Nanobody mutations against a TlpA family protein disulfide reductase

The target was a TlpA family protein disulfide reductase from Carboxylicivirga.

Target sequence: MLAQEVENITISQLKERVAAGADTLYVINFWATWCHPCVEELPIFESDEVQQLGSNLKVLLVSLDFKSQKEKQLLPFLSKRQIKPEVVLLDERNPNEWIDKIDATWSGAIPATVVYHQKKKAFHEGEMDVPSLLELISNVQ

Starting nanobody, numbered sequentially along the chain: EVQLVESGGGLVQAGESLRLSCAASGSISKIYYRGWYRQPPGKQREGVAAIYIGDKIGYAESVKGRFAISKANAKNTVYLQMNSLRPEDTAVYYCKVVSKRGEYWGQGTQVTVSS

Co-folded model of the target and the binder:
């Protein structure tokens, strides 16, 4: 059984990827395998309502699991749950330095979701459902 | 309270067209999503077409070029024009609306396409 490859990524690299995406709507979710509400909400990012946007939408699941636990915890979790959206592992050392780069109102608590479309951004801290995710997306349209 | 009522289903021959309508009654808050789903016999329900707030439209690959979704805001109605119908399009078709207040489904309308 092939394990999903998980890239390590910095916030700067994440922003570069968004900037290169032209008209792509990015749905970026911050989560961890140890975060129960994060795991419970994961299916909304694969919902029909989100996926019907097709290639114009990119879901990126940014894991805050410790880098040292990638092989023993993150990768087995992804395989067992058959997580389909792209997962990357956050490679940042100091939360106080990068959290504000996402949104000044963010406390750092997960789950948290930021959406980007062109030059617009919308951010939500906390668990979501399909209606609230669609509302967040509507704010960058 | 919002109720969604589909109409326009029926039995047709392959190659023919049908137009489905989904009319909403009652008070609807801000609408984020209007969509059509279908459930073929013995299979899972699948998304067919959607209009999002901002009028962005999406289609399933199996219906692109044959089906067209549209809306009439003054009538609180969403339509699905289904052209060049095939037997594999046979399904119960459902309308879905997602608004700030929640998700709403219609009861479904049967579409049967014979060869």
């Amino acid at each position: 059984m092939l394990a999903q490859e998980v890239e390590n990524i910095t916030i700067s690299q994440l922003k570069e990827r968004v900037a290169a995406g032209a008209d792509t709507l990015y749905v970026i979710n911050f989560w961890a395998t140890w975060c129960h509400p994060c795991v419970e909400e994961l299916p909304i990012f694969e919902s029909d309502e989100v996926q019907q946007l097709g290639s114009n939408l990119k879901v990126l699941l940014v894991s805050l699991d410790f880098k040292s636990q990638k092989e023993k915890q993150l990768l087995p979790f992804l395989s067992k749950r058959q997580i389909k959206p792209e997962v990357v592992l956050l490679d940042e050392r100091n939360p106080n330095e990068w959290i504000d780069k996402i949104d000044a109102t963010w406390s750092g608590a997960i789950p948290a979701t930021v959406v980007y479309h062109q030059k617009k951004k919308a951010f939500h801290e906390g668990e979501m459902d399909v209606p609230s995710l669609l509302e967040l997306i509507s704010n960058v349209q | 309270e919002v109720q969604l009522v589909e109409s326009g289903g029926g039995l047709v021959q392959a190659g023919e067209s049908l137009r489905l309508s989904c009319a909403a009654s009652g008070s609807i808050s801000k609408i984020y999503y209007r969509g059509w789903y279908r459930q073929p016999p013995g299979k899972q329900r699948e998304g067919v077409a959607a209009i999002y707030i901002g009028d962005k439209i999406g289609y399933a690959e199996s219906v692109k070029g044959r089906f067209a979704i549209s809306k009439a805001n003054a009538k609180n109605t969403v339509y699905l024009q289904m052209n060049s119908l095939r037997p594999e399009d046979t399904a119960v078709y459902y309308c879905k609306v997602v608004s700030k207040r929640g998700e709403y489904w219609g009861q479904g309308t049967q579409v049967t396409v014979s060869s």

All structures and outcomes described here were computed, not measured.

1. Y32L kept predicted binding steady. In CDR1 of the binder, Y32 had rested against target L134 and E135 and hydrogen-bonded to E135. Leucine gave up that bond but kept the packing and reached target P131, while binder K100 gained packing against target E135. The added contact may have offset the lost bond. The starting design remained the current lead.

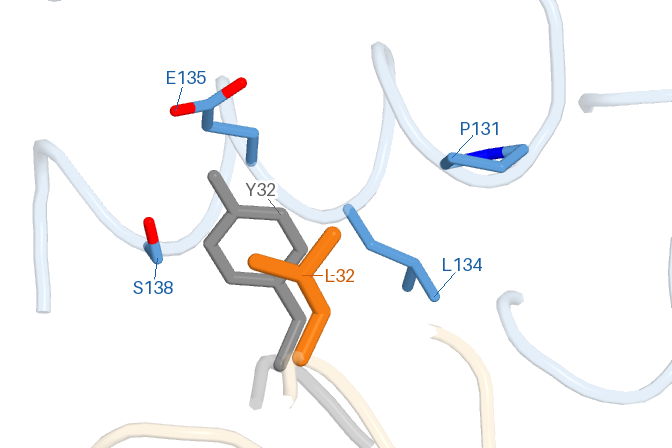
Binder Y32L with target P131, L134, E135 and S138, showing the old side chain in gray, the new one in orange and target residues in blue. Only one of the repeated predictions is pictured each time, with dashes for its possible hydrogen bonds; the discussion ignores those that don't recur across predictions.

2. Y52H was expected to weaken binding. Binder Y52, in CDR2, had hydrogen-bonded to the backbone of target E49 and lain against target Q52, L53 and L134. The histidine candidate could not be placed reliably, so its contacts were unknown. A shorter, more polar ring may have been unable to reach the backbone while covering the leucines. Y52 was retained.

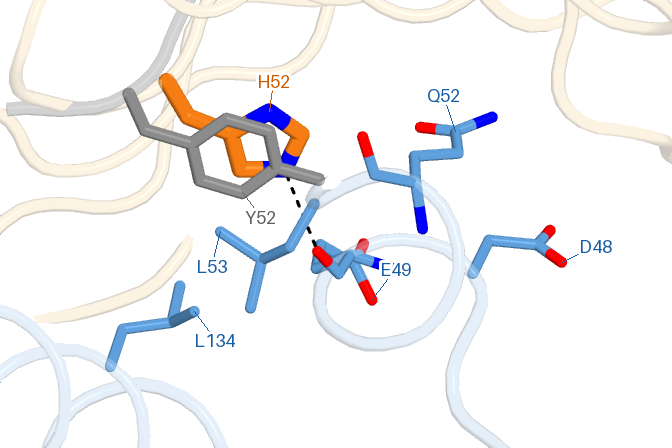
Binder Y52H with target D48, E49, Q52, L53 and L134.

3. With G58N in the binder, predicted affinity for the target rose. This CDR2 glycine had only grazed target Q52, whereas asparagine packed against target L53 and hydrogen-bonded to its backbone. An amide in place of a missing side chain plausibly supplied a new anchor. Other contacts shifted too: binder K30 gained a salt bridge to target E135, and binder Y32 lost its hydrogen bond to that glutamate. This candidate became the current lead.

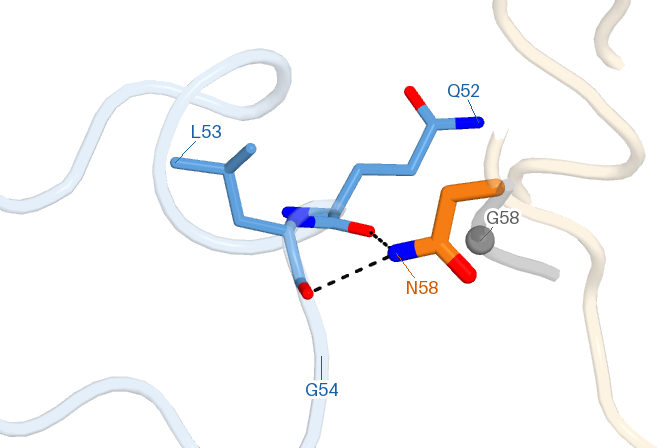
Binder G58N with target Q52, L53 and G54.

4. Y32L, now on the G58N background, was a predicted setback. Leucine touched target P131, L134 and E135, just as tyrosine did in the current lead. Elsewhere, target L134 lost contact with binder I53 and regained it with binder V98. These exchanges did not clearly explain the decline, but the comparison with candidate 1 suggested that a mutation's effect depended on its background. It was not kept.

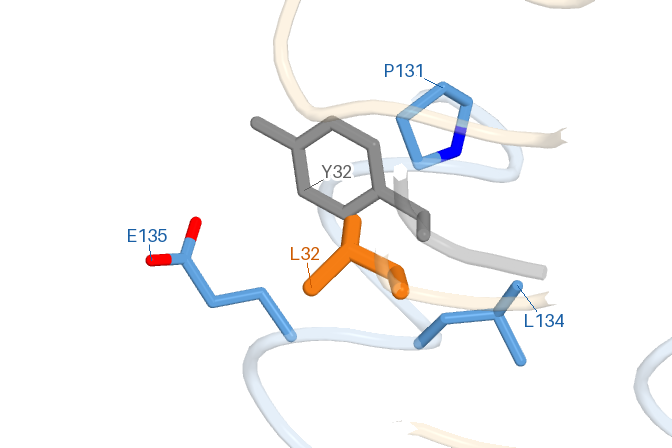
Binder Y32L with target P131, L134 and E135.

5. Here Y32K lowered predicted binding. Lysine kept the tyrosine's contacts with target P131 and L134 and formed a salt bridge with target E135, but binder K30 lost its own bridge to that residue. The mutation seemed to trade one charge pair for another while giving up an aromatic surface. The current lead was unchanged.

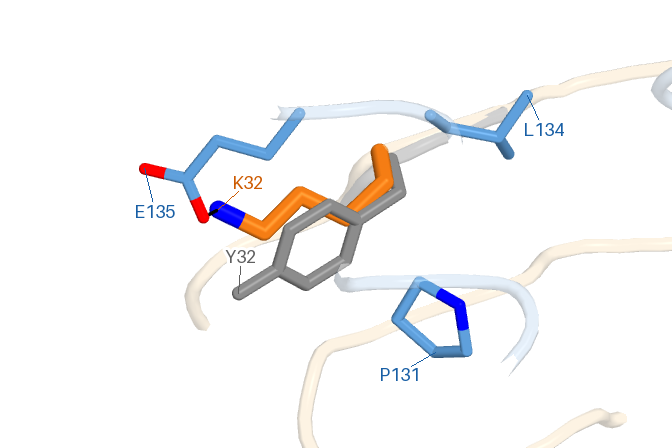
Binder Y32K with target P131, L134 and E135.

6. The expectation for Y52I was weaker binding. In the current lead, binder Y52 hydrogen-bonded to the backbones of target E49 and L53 and packed against both residues and target L134. Isoleucine touched only target Q52 and L53, and its side chain could not form hydrogen bonds. New contacts from binder I53 to target I137, S138 and Q141 apparently did not make up for the tyrosine's reach and hydroxyl. The mutation was dropped.

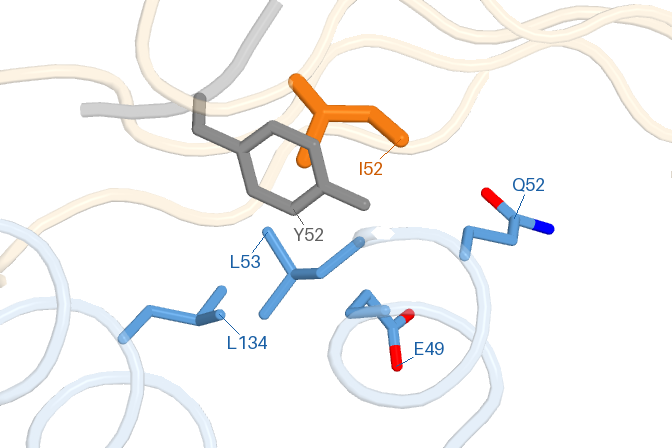
Binder Y52I with target E49, Q52, L53 and L134.

7. When I53T was put into the binder, modelled affinity held. This CDR2 side chain moved from target L134 to the more polar target S138. Binder Y33 picked up contact with target L134, and target E135 exchanged its salt bridge with binder K30 for a hydrogen bond with binder Y32. The gains and losses may have roughly cancelled. The current lead kept I53.

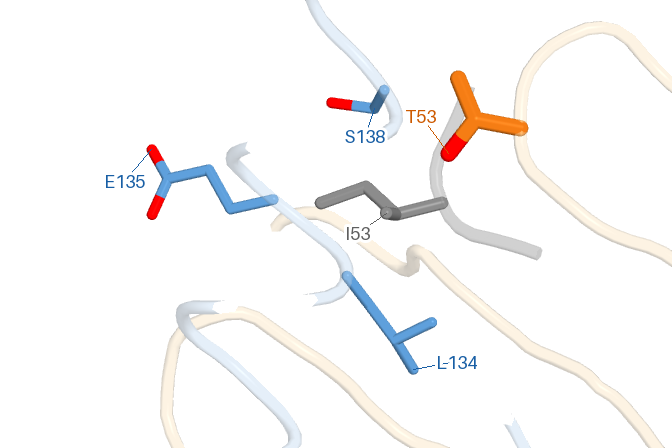
Binder I53T with target L134, E135 and S138.

8. I53N was computed to be a step backward. Like threonine, asparagine left target L134 for S138, with many of the same surrounding changes. This time, however, binder Y33 did not take over the contact with target L134. That difference, or loss of the beta-branched shape shared by isoleucine and threonine, might explain the result better than polarity alone. The candidate was set aside.

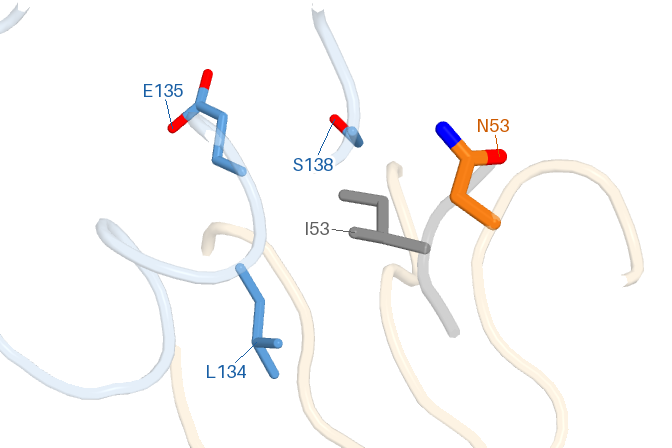
Binder I53N with target L134, E135 and S138.

9. K96N sharply lowered predicted binding. Binder K96, in CDR3, had formed a salt bridge with target E49. No dependable arrangement of the complex emerged with asparagine, leaving no new contacts to inspect. A short, neutral amide could not reproduce lysine's charge or reach, so loss of the pairing was the probable cause. K96 stayed.

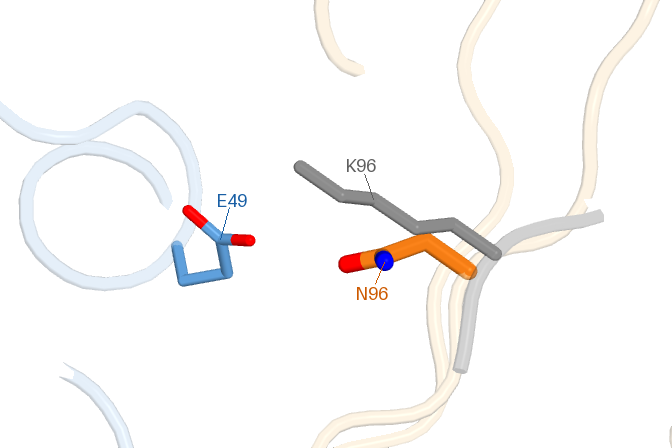
Binder K96N with target E49.

10. V98I was expected to strengthen binding. At this CDR3 position, both valine and isoleucine lay against target E49 and P131, and the extra carbon may have filled the space between them more snugly. Among other shifts, binder framework residue Y37 switched its hydrogen bond from target Q52 to E49, so the benefit was not necessarily all local. G58N/V98I became the current lead.

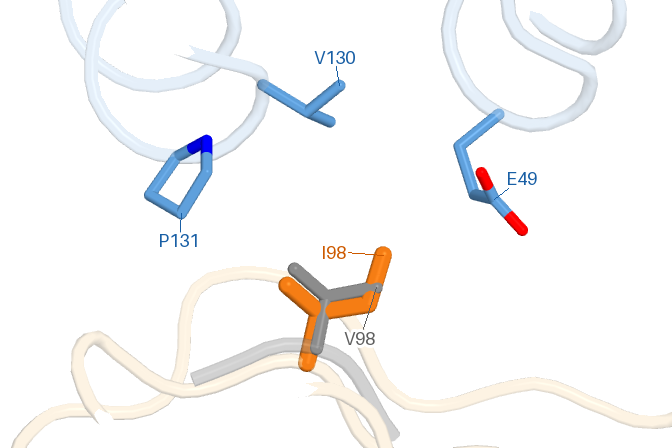
Binder V98I with target E49, V130 and P131.

11. With Y33V/Y52W in the binder, predicted affinity fell steeply. Binder Y33, in CDR1, had packed against target E49 and Q52 and hydrogen-bonded to Q52; valine touched target E49 and L134 without that bond. Binder W52 kept contact with target E49 and L134 but lost the tyrosine's bond to the E49 backbone and its contact with target L53. The nanobody also shifted on the target. Lost hydroxyls and altered bulk could both have contributed, and neither mutation could be blamed alone. Both were discarded.

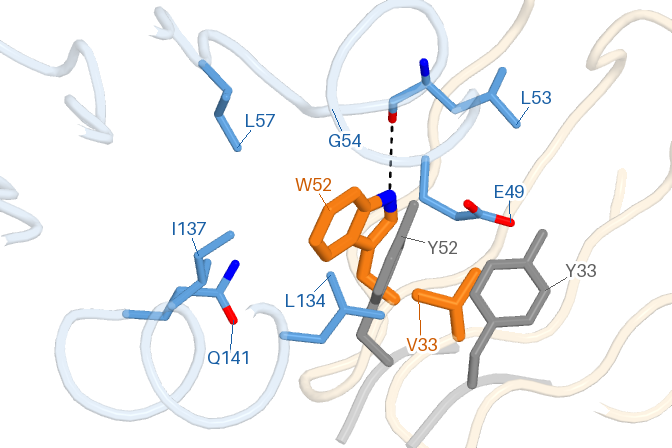
Binder Y33V/Y52W with target residues including E49, L53, L134 and I137.

12. I53L was a setback in the prediction. Binder I53 had contacted target L134 and E135, while leucine contacted target E135 and S138. The two side chains are similar in size and hydrophobicity, which pointed to shape. Every replacement here had left target L134, yet only threonine had held level, consistent with a preference for beta branching. The current lead stood.

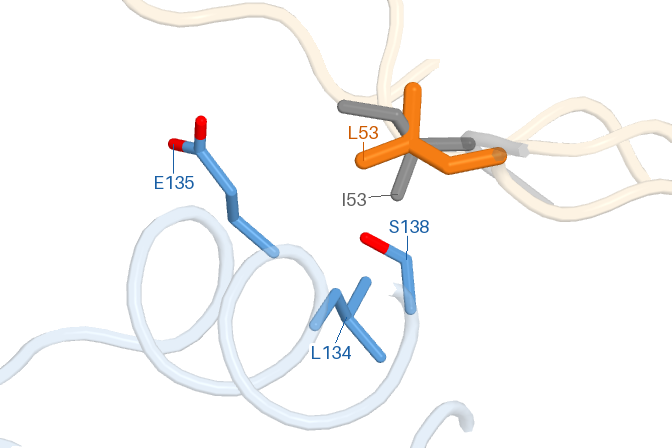
Binder I53L with target L134, E135 and S138.

13. Here Y32F/G54S raised predicted binding. Binder Y32 had rested on target P131 and E135, whereas phenylalanine lay on target L134 and E135, a reasonable setting for a nonpolar ring given the leucine. In CDR2, binder G54 had made no lasting contact, and serine only brushed target Q141. Binder Y52 and K56 gained hydrogen bonds to the backbone of target L53, although Y52 lost packing against target E49 and L134, and binder K30 lost its salt bridge. CDR2 may have settled more favorably, but the mutations' contributions could not be separated. Both were carried into the current lead.

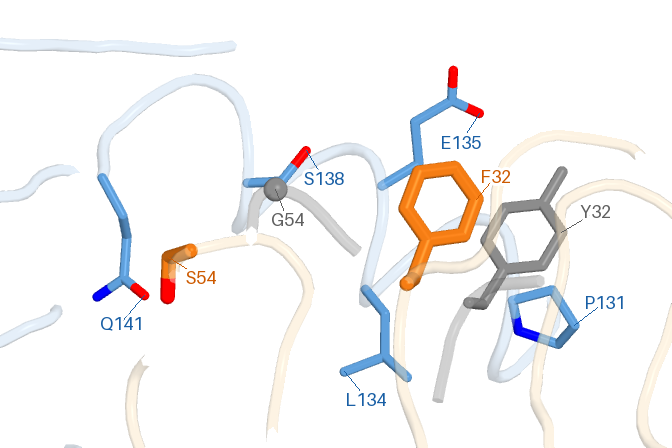
Binder Y32F/G54S with target P131, L134, E135, S138 and Q141.

14. The expectation for S54D was that binding would weaken. Aspartate made fuller contact with target Q141 than serine had, so the contacts did not account for the result. One possibility was the cost of partly shielding a carboxylate from water, without a positive partner, near an already acidic surface. The binder kept S54.

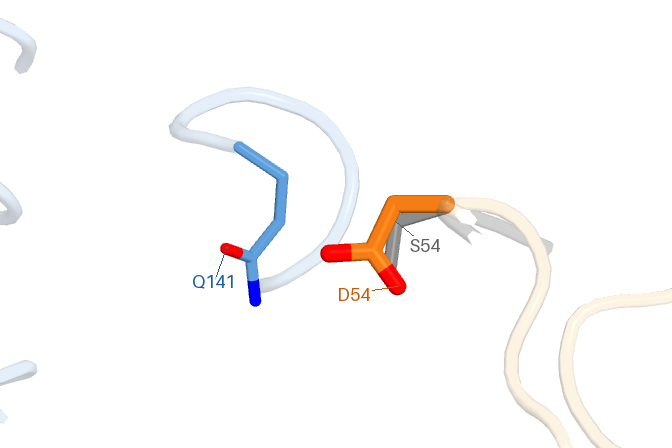
Binder S54D with target Q141.

15. When G102L was introduced, computed affinity dropped sharply. This CDR3 glycine had lightly touched target P131, and leucine found no stable partner on the target. Binder K100 lost its salt bridge to target E135, and binder E103 came off target P131, although binder R101 gained a bridge to target D129. Glycine may have allowed a loop shape that leucine could not. The mutation was rejected.

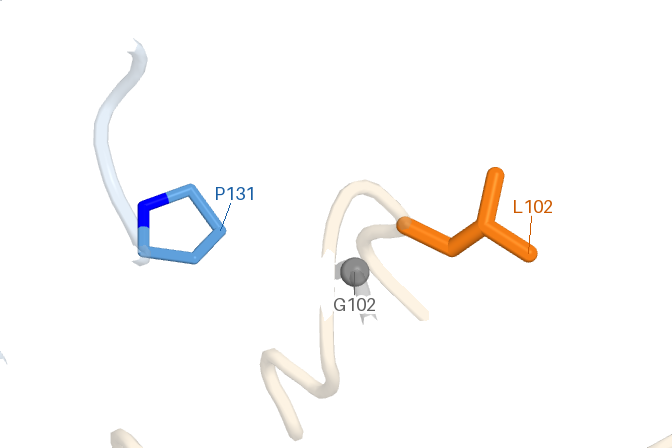
Binder G102L with target P131.

The best design overall was candidate 13, carrying Y32F/G54S/G58N/V98I. It was predicted to bind far better than the starting nanobody, and its interface was modelled with confidence.

Final sequence: EVQLVESGGGLVQAGESLRLSCAASGSISKIFYRGWYRQPPGKQREGVAAIYISDKINYAESVKGRFAISKANAKNTVYLQMNSLRPEDTAVYYCKVISKRGEYWGQGTQVTVSS

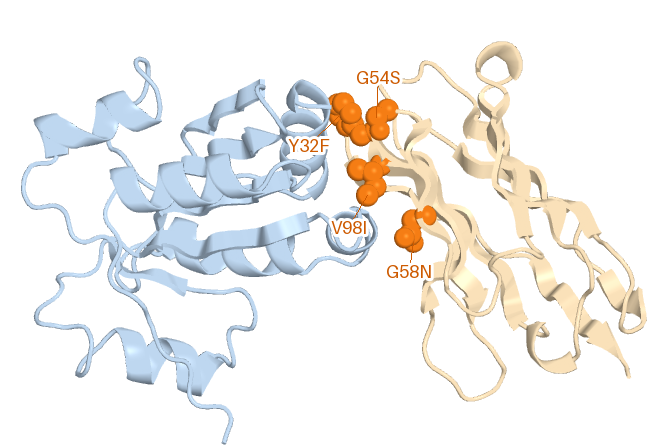
The whole final complex, with the target in pale blue, the binder in pale orange and the Y32F/G54S/G58N/V98I side chains as orange spheres.

Overall, the predictions favored a binder that met the acidic residues of this largely helical site with lysines and covered its nonpolar patch with well-fitted side chains. Binder K96 paired with target E49, and binder K100 with target E135. Binder position 98 did better with isoleucine than valine, ending against target E49, P131 and L134. An aromatic ring was favored at binder position 32, beside target L134 and E135, and a beta-branched residue at binder position 53.

Along target E49, Q52 and L53, the predictions favored hydrogen-bonding side chains, several of them directed at the backbone. The binder supplied these through Y33, Y37, Y52, K56 and N58, although Y37 and K56, like K100, were never varied. Serine was preferred to aspartate at binder position 54, and glycine to leucine at 102.

The predictions argued most strongly against removing the binder's K96 charge, replacing Y33 and Y52 together, or adding bulk at G102. They also disfavored histidine or isoleucine at binder position 52, and new salt bridges that came at the expense of existing ones.